# Tuning a minibinder against a bacterial CN hydrolase domain-containing protein

The target is a bacterial CN hydrolase domain-containing protein: MKKFKAAICQNRQTYDKERNILHVLDMIDEAASNNAELVILPEIFYYPYELPAMPMVQEENKETLSRLAEKARKLKIYLCTGSMAEVSKGKRYNRTYLINPSGKVILEYSKCHLFDVSFKTLHVSESAVFESGNKLAAVKTPLGTIGMLICYDIRFPEMARKLACGMGVEFLIVPAAFNTVTGPAHWDMVFRARAVENQIYVAAASPARKRNSTYKAYGHSMFIDPWGRVLGEANTTEKIIYAETNPKVLSDTRTRLPLLKHRRPEFYK

The starting design is a 70-residue minibinder: FEEFLRALREALEDLARKDPDRGDYVKHQLHGETLANDDLTEEERHGILMVIYKAFDVAEEALDERDARQ

Predicted starting complex, target first:
Amino acid sequence: MKKFKAAICQNRQTYDKERNILHVLDMIDEAASNNAELVILPEIFYYPYELPAMPMVQEENKETLSRLAEKARKLKIYLCTGSMAEVSKGKRYNRTYLINPSGKVILEYSKCHLFDVSFKTLHVSESAVFESGNKLAAVKTPLGTIGMLICYDIRFPEMARKLACGMGVEFLIVPAAFNTVTGPAHWDMVFRARAVENQIYVAAASPARKRNSTYKAYGHSMFIDPWGRVLGEANTTEKIIYAETNPKVLSDTRTRLPLLKHRRPEFYK
Amino acid sequence: FEEFLRALREALEDLARKDPDRGDYVKHQLHGETLANDDLTEEERHGILMVIYKAFDVAEEALDERDARQ
Repeated sequence: MKKFKAAICQNRQTYDKERNILHVLDMIDEAASNNAELVILPEIFYYPYELPAMPMVQEENKETLSRLAEKARKLKIYLCTGSMAEVSKGKRYNRTYLINPSGKVILEYSKCHLFDVSFKTLHVSESAVFESGNKLAAVKTPLGTIGMLICYDIRFPEMARKLACGMGVEFLIVPAAFNTVTGPAHWDMVFRARAVENQIYVAAASPARKRNSTYKAYGHSMFIDPWGRVLGEANTTEKIIYAETNPKVLSDTRTRLPLLKHRRPEFYK
Repeated sequence: FEEFLRALREALEDLARKDPDRGDYVKHQLHGETLANDDLTEEERHGILMVIYKAFDVAEEALDERDARQ
């Protein structure tokens, strides 16, 4: 991997999809003007995570993807689109893309683990709205080998492990929208654990927290290095956060504590 | 039904501006009732939900304006 600057746009959302898209396009401009080579958007970046609303704000013709691809081309950056509610062959997916500096889509990922929970005040059935994906996503780039997961996927350590060990991922992008029920308890711990145990960079991208909504995102977007250090972190409000990768940190971490070399996969099943 | 949605929007947005805390409670109650109402078509449910979501934004703006004045 090379040394590069990445940005996460922790955007404030309204219940106006077009307004949100225009705002995020401006945030991408700001991130690029601050020398970000990779810009990352959150899960369902263009609308609050309101599952009943997804059919009304879904993407059917890839119009938003096309607008983001043109932005990446004009700015000469890598762009993780965050995720969108996208219809493909009559089925709806929670889907994210990685776009290169030429405006070409180089990676697509559909959320594999759908968020179905019912406890306390948290009642969510993502499987009522979305179909699950069934493929892991990684791509080699001049920046390094990049992988993608979405939100709930990160809670399954097998996913990040397969990307890191099986596909050589060095930088893991995770568009997310953890809520205020589980976020305080799990957000920091889970994302940092995935970075430490796999000795990779992790970018956890959340929208800002909205006061007047039924689903409240946790916020606290962050970058984590292979040693588990938090390189940059937001609070609950709108912000663009930045971090620089250091390939020496990656190599030194793996040399000093060779976790991946010491694995015994034949034993784990 | 369009006239019903227009009237609902005006009522919820007016309440959101005048009494944001009470309006928030009402919007959450109506949201839950709308999801649970099996007599609504999917189109009718979606229409009502979009009105409720817009009223959440109006409340947010009203609170932002109040905070800026204090």

The site is built mostly from loops. On the target, Arg12, Lys210 and Arg211 form a positively charged patch beside the polar Asn212, Ser213 and Thr214, while Tyr15, Pro52, Ala53 and Met56 offer a more hydrophobic surface. The binder meets this site with its second and third helices.

All structures and outcomes here are computed, and none has been confirmed by experiment. Each variant is made by mutating the running best, which at first is the starting design.

## 1. Glu60→Lys and Asp67→Glu

On binder helix 3, Glu60 forms salt bridges with target Arg12 and Arg211 and hydrogen-bonds to target Asn212. Binder Asp67 also pairs with that Arg211. Are Glu60→Lys and Asp67→Glu something we would regret ordering?

Result: Probably; predicted binding gets far worse, and the binder has no reliable placement. A lysine facing arginines likely brings repulsion, though this variant cannot separate the two mutations.

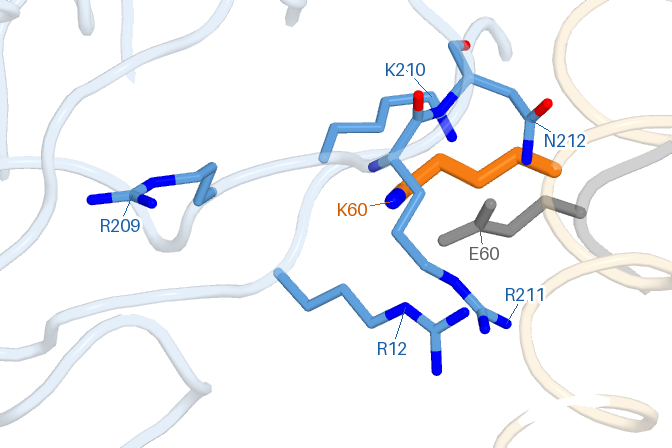
Glu60→Lys, laid onto the earlier design's pose, with the old side chain gray, the new one orange, and target residues including Arg12, Arg211 and Asn212 blue. The close-ups each come from a single predicted structure, whose polar contacts are dashed; the text follows the consensus of the predictions, so the two can differ.

## 2. His28→Asn

Binder His28, on helix 2, hydrogen-bonds to the backbone of target Ser213 and rests against target Thr214. Can anyone tell me whether His28→Asn improves affinity?

Result: Yes, predicted affinity improves, and this becomes the running best. Asn28 keeps the threonine contact without the hydrogen bond, while binder Asp24 gains contact with target Asn212, a hydrogen bond to the Ser213 backbone and a salt bridge with target Lys216. The smaller side chain may let helix 2 settle better against the loop.

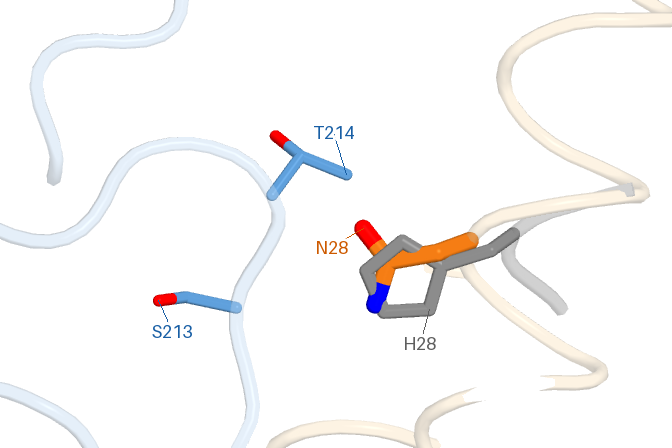
His28→Asn beside target Ser213 and Thr214.

## 3. Asp57→Glu and Leu63→Met

Binder Asp57, on helix 3, touches the target's Thr14 and Tyr15, hydrogen-bonds to the Tyr15 backbone and pairs with target Lys210. Binder Leu63 leans on target Arg211. Does the variant with Asp57→Glu and Leu63→Met show enhanced affinity over the running best?

Result: No, predicted affinity is greatly diminished, and no convincing complex emerges. Glutamate keeps the charge but may be too long for the backbone hydrogen bond; the methionine could also contribute.

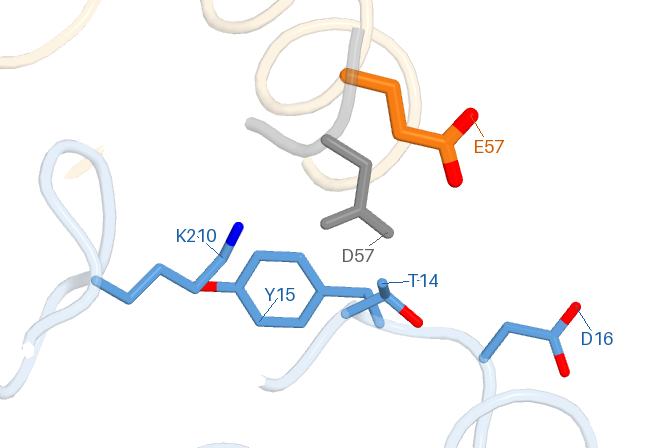
Asp57→Glu near target Thr14, Tyr15, Asp16 and Lys210.

## 4. Glu60→Ala

In the running best, binder Glu60 pairs with target Arg12 and Arg211 and hydrogen-bonds to the target backbone at Arg211 and Asn212. Would we regret ordering Glu60→Ala?

Result: Probably; modelled binding gets far worse. Ala60 still touches target Arg211 but makes no polar contacts. Binder Asp24 loses its hydrogen bond and salt bridge, and binder Phe56 leaves target Ser213. The carboxylate at position 60 appears to hold this loop against the binder.

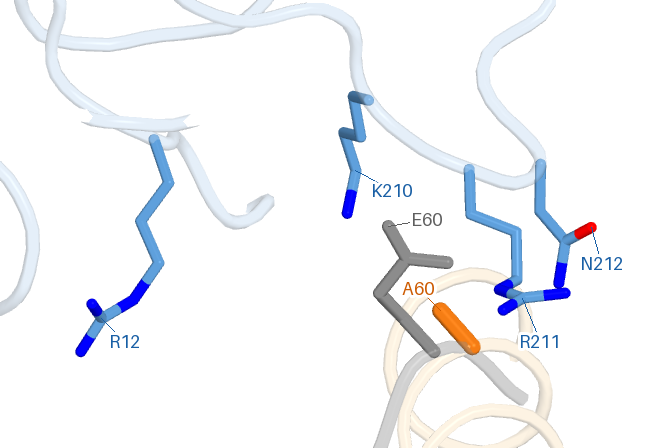
Ala replacing binder Glu60 among target Arg12, Lys210, Arg211 and Asn212.

## 5. Phe56→Leu and Asp57→Glu

On helix 3, binder Phe56 lies against the target's Tyr15, Asn212 and Ser213, and its neighbour Asp57 links target Tyr15 and Lys210. Could you tell me whether Phe56→Leu with Asp57→Glu improves affinity?

Result: No, predicted affinity drops sharply, and the binder's position becomes uncertain. Losing the broad aromatic ring may matter, but sharing Asp57→Glu with variant 3 casts suspicion on the longer acid, without isolating it.

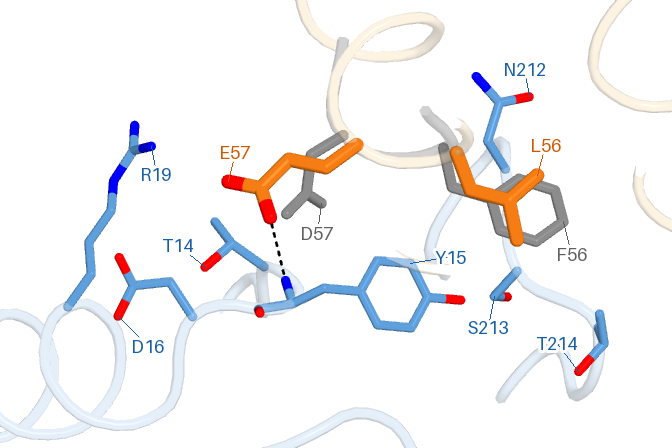
Phe56→Leu and Asp57→Glu near target Thr14, Tyr15, Asn212, Ser213 and Thr214.

## 6. Asn28→Pro and Asp57→Ala

Binder Asn28 touches target Thr214, while binder Asp57 engages the target's Thr14, Tyr15 and Lys210. Do Asn28→Pro and Asp57→Ala together enhance affinity over the running best?

Result: No, computed affinity is much diminished, with no dependable binding arrangement. Proline can disrupt a helix, and an alanine side chain makes neither hydrogen bonds nor salt bridges, so either could be responsible.

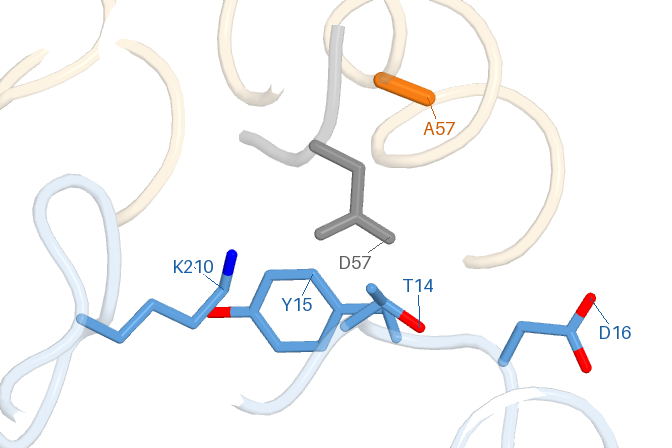
Asp57→Ala beside target Thr14, Tyr15, Asp16 and Lys210.

## 7. His46→Asn and Glu60→Asp

Binder His46, early in helix 3, touches target Met56. Farther along, binder Glu60 engages the target's Arg12, Arg211 and Asn212. Is His46→Asn with Glu60→Asp an order we would regret?

Result: No, it improves predicted binding, and both mutations are carried forward. Asn46 stays against target Met56. Asp60 trades the arginines for target Lys210 and hydrogen-bonds to both backbone and side chain of target Asn212, while binder Arg66 comes near the like-charged target Arg211. The shorter acid may suit this loop, but neither mutation can take the credit alone.

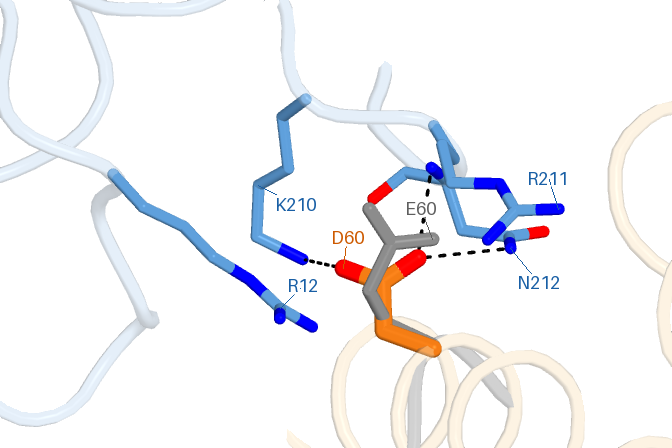
Glu60→Asp among target Arg12, Lys210, Arg211 and Asn212.

## 8. Tyr53→Leu

Binder Tyr53, on helix 3, nestles against the target's Tyr15, Glu50 and Ala53. I would be obliged if someone could say whether Tyr53→Leu improves affinity: does it?

Result: No, predicted affinity drops steeply. Leu53 reaches only target Tyr15. Binder Leu35 also loses target Pro52, and binder Asn28 and Phe56 lose target Thr214. Leucine is hydrophobic, but it probably lacks the reach and flat surface that seat the binder here.

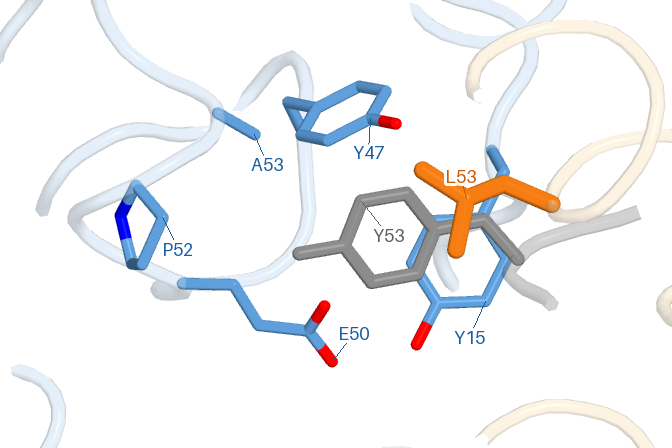
Tyr53→Leu near target Tyr15, Tyr47, Glu50, Pro52 and Ala53.

## 9. Asp67→Glu

Near the end of helix 3, binder Asp67 forms a salt bridge with target Arg211. Does the Asp67→Glu variant show enhanced affinity?

Result: No, predicted affinity is comparable, and the running best stays. Glu67 keeps the bridge, binder Asp60 gains a backbone hydrogen bond with target Arg211, and binder Arg66 no longer sits close to that arginine. Either acid seems to fit, which points to Glu60→Lys as the trouble in variant 1.

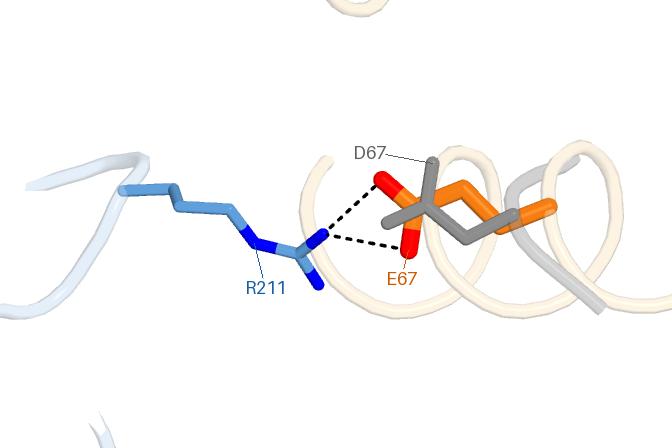
Asp67→Glu beside target Arg211.

## 10. Lys27→Ala

Binder Lys27, on helix 2, only grazes target Asn212. Is Lys27→Ala something we would regret ordering, binding-wise?

Result: No, it improves modelled binding and joins the running best. Ala27 makes no lasting target contact, and a salt bridge between binder Glu61 and target Arg19 disappears, so the contacts do not explain the gain. One possibility is that removing a positive charge helps near a positive site.

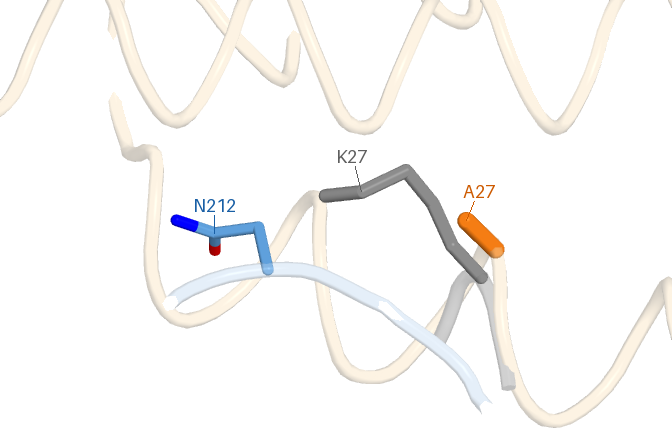
Lys27→Ala near target Asn212.

## 11. Asp57→Tyr

Binder Asp57 still sits against target Thr14 and Tyr15, bonded to the latter's backbone and paired with target Lys210. Who can tell me whether Asp57→Tyr improves affinity?

Result: It does not; predicted affinity drops heavily, and the binder cannot be placed with confidence. This time the loss belongs to position 57 alone. A bulky, neutral ring probably cannot fit or bond as the small acid does.

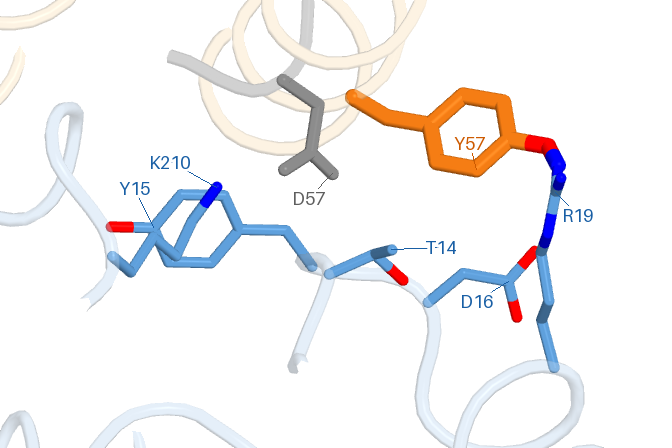
Asp57→Tyr among target Thr14, Tyr15, Asp16, Arg19 and Lys210.

## 12. Asn46→Tyr and Asp60→Glu

Binder Asn46 touches target Met56, and binder Asp60 engages target Lys210 and Asn212. Does the variant with Asn46→Tyr and Asp60→Glu show enhanced affinity over the running best?

Result: No, computed affinity is comparable, and neither mutation is kept. Tyr46 touches target Pro55 and Met56. Glu60 pairs with target Arg12 and Lys210 and bonds to the target backbone at Arg211 and Asn212, while binder Glu61 regains target Arg19. However, binder Asp24 and Asn28 lose contacts with the loop, so gains and losses may cancel.

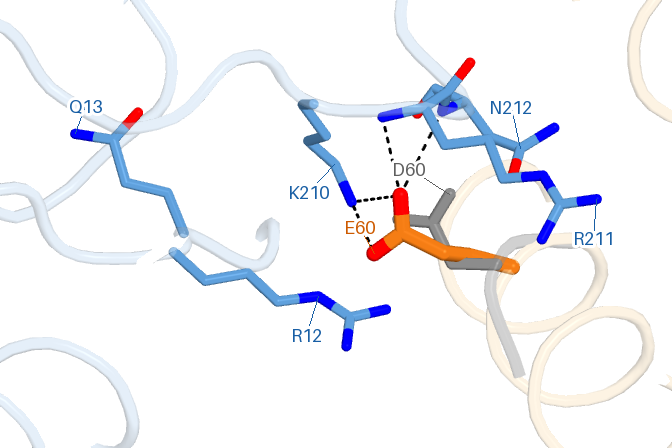
Asp60→Glu near target Arg12, Lys210, Arg211 and Asn212.

## 13. Asn46→Met

The polar binder Asn46 lies against the hydrophobic target Met56. Would we regret ordering Asn46→Met?

Result: Not really; predicted binding is about unchanged, and Asn46 stays. Met46 touches the same methionine, binder Glu61 pairs with target Arg19, and binder Tyr53 loses target Ala53. Extra hydrophobicity at position 46 seems to buy little.

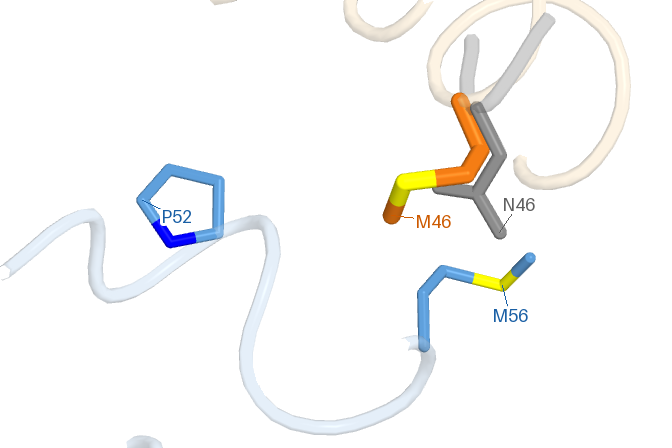
Asn46→Met beside target Pro52 and Met56.

## 14. Met50→Leu and Asp57→Asn

Binder Met50, on helix 3, also touches target Met56, while binder Asp57 holds the target's Thr14, Tyr15 and Lys210. Could you tell me whether Met50→Leu with Asp57→Asn improves affinity?

Result: No, predicted affinity drops a long way. Leu50 keeps the methionine contact, and Asn57 still touches and hydrogen-bonds to target Tyr15, but it loses target Thr14 and the Lys210 salt bridge. Binder Asp24, Asn28 and Asp60 also lose loop contacts. Since asparagine nearly matches aspartate in shape, the missing charge is the likely cause, although the leucine is not cleared.

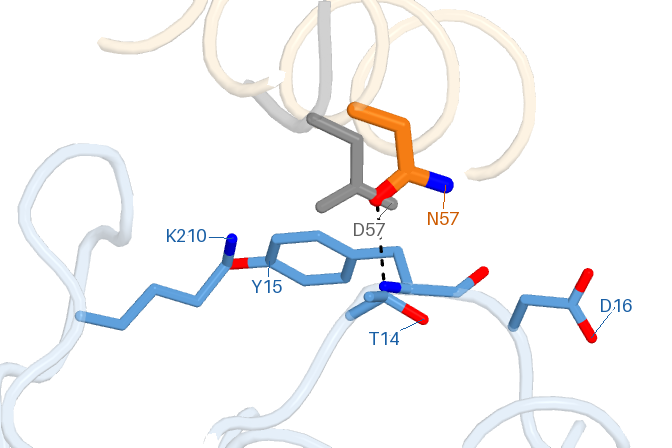
Asp57→Asn near target Thr14, Tyr15, Asp16 and Lys210.

## 15. Asp24→His

On helix 2, binder Asp24 touches target Asn212 and hydrogen-bonds to the backbone of target Ser213. Does the Asp24→His variant show enhanced affinity?

Result: No, modelled affinity is comparable, so Asp24 remains. His24 touches target Asn212 and hydrogen-bonds to it instead. Binder Glu61 gains target Arg19, and binder Asn28 loses target Thr214. One polar contact apparently substitutes for another.

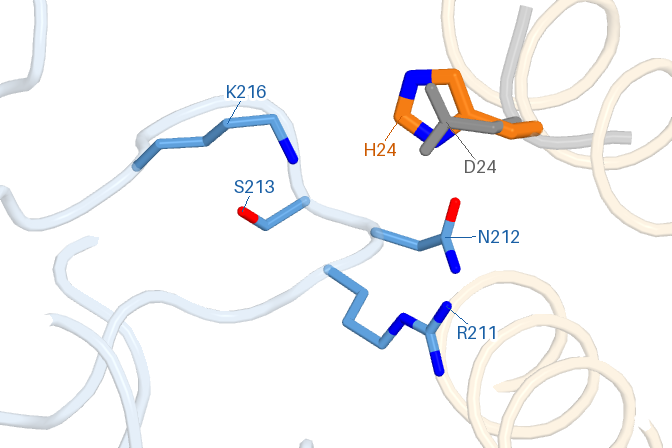
Asp24→His near target Arg211, Asn212, Ser213 and Lys216.

## 16. Asp67→Gln

Binder Asp67 pairs its negative charge with target Arg211. Is the neutral replacement Asp67→Gln something we would regret ordering?

Result: Not really; predicted binding is much the same, and the running best stands. Gln67 merely brushes target Arg211, but binder Asp60 gains a salt bridge and a backbone hydrogen bond there, perhaps compensating. At target Thr214, binder Asn28 swaps packing for a hydrogen bond and binder Phe56 loses contact.

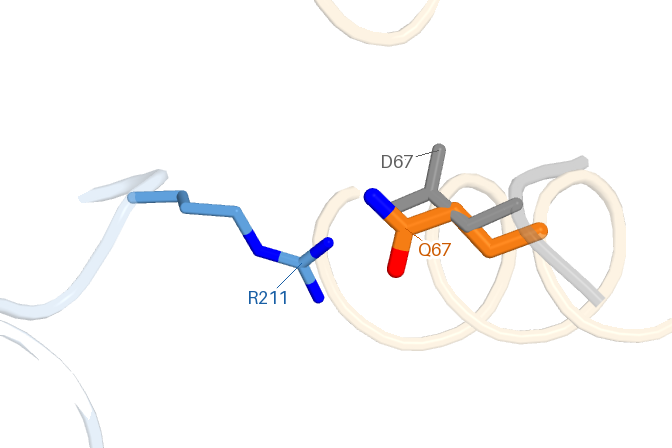
Asp67→Gln beside target Arg211.

## 17. Asp57→Leu

Binder Asp57 lies against target Thr14 and Tyr15, with its backbone hydrogen bond to that tyrosine and its salt bridge to target Lys210. Can anyone say whether Asp57→Leu improves affinity?

Result: No, predicted affinity drops severely, and no trustworthy complex forms. Leucine branches as aspartate does, but its side chain offers no charge or hydrogen bond, probably leaving those polar partners unsatisfied.

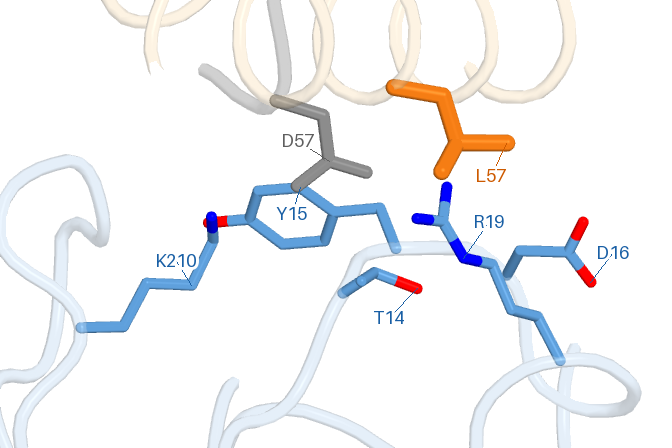
Asp57→Leu among target Thr14, Tyr15, Asp16, Arg19 and Lys210.

## What this target wants from a binder

The overall best is variant 10, which carries Lys27→Ala, His28→Asn, His46→Asn and Glu60→Asp: FEEFLRALREALEDLARKDPDRGDYVANQLHGETLANDDLTEEERNGILMVIYKAFDVADEALDERDARQ

It is predicted to bind far better than the starting design, and its interface is modelled with confidence.

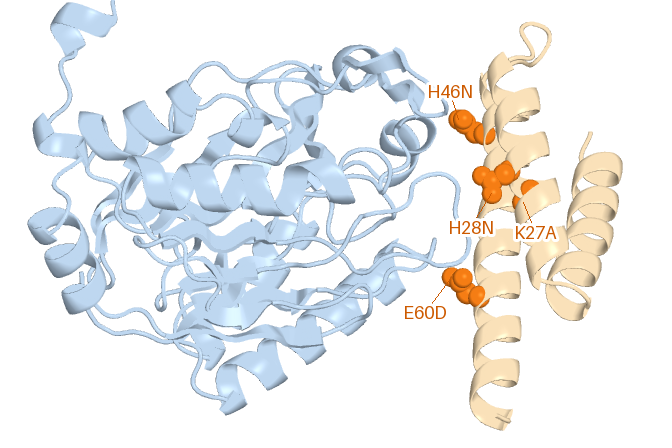
The final complex, with the target pale blue, the binder pale orange and the side chains that differ from the start as orange spheres.

The predictions favor an acidic, aromatic face on binder helix 3. Position 57 calls for aspartate, which reaches both the backbone of target Tyr15 and the charge of target Lys210. Every variant replacing it fares far worse, though only tyrosine and leucine are tested alone. Binder position 60 needs an acid, with aspartate in the best design and glutamate also workable. Position 53 favors tyrosine over leucine, and binder Phe56 is sensible to keep, although its contribution is never isolated.

Around this core, the predictions favor asparagine over histidine at binder position 28 and alanine over lysine at 27. Binder positions 24, 46 and 67 tolerate several side chains, and added contacts there do not guarantee a gain. The things to avoid are neutralizing or reversing the central acids, lengthening the side chain at 57, shrinking the one at 53 and, more tentatively, putting proline in helix 2.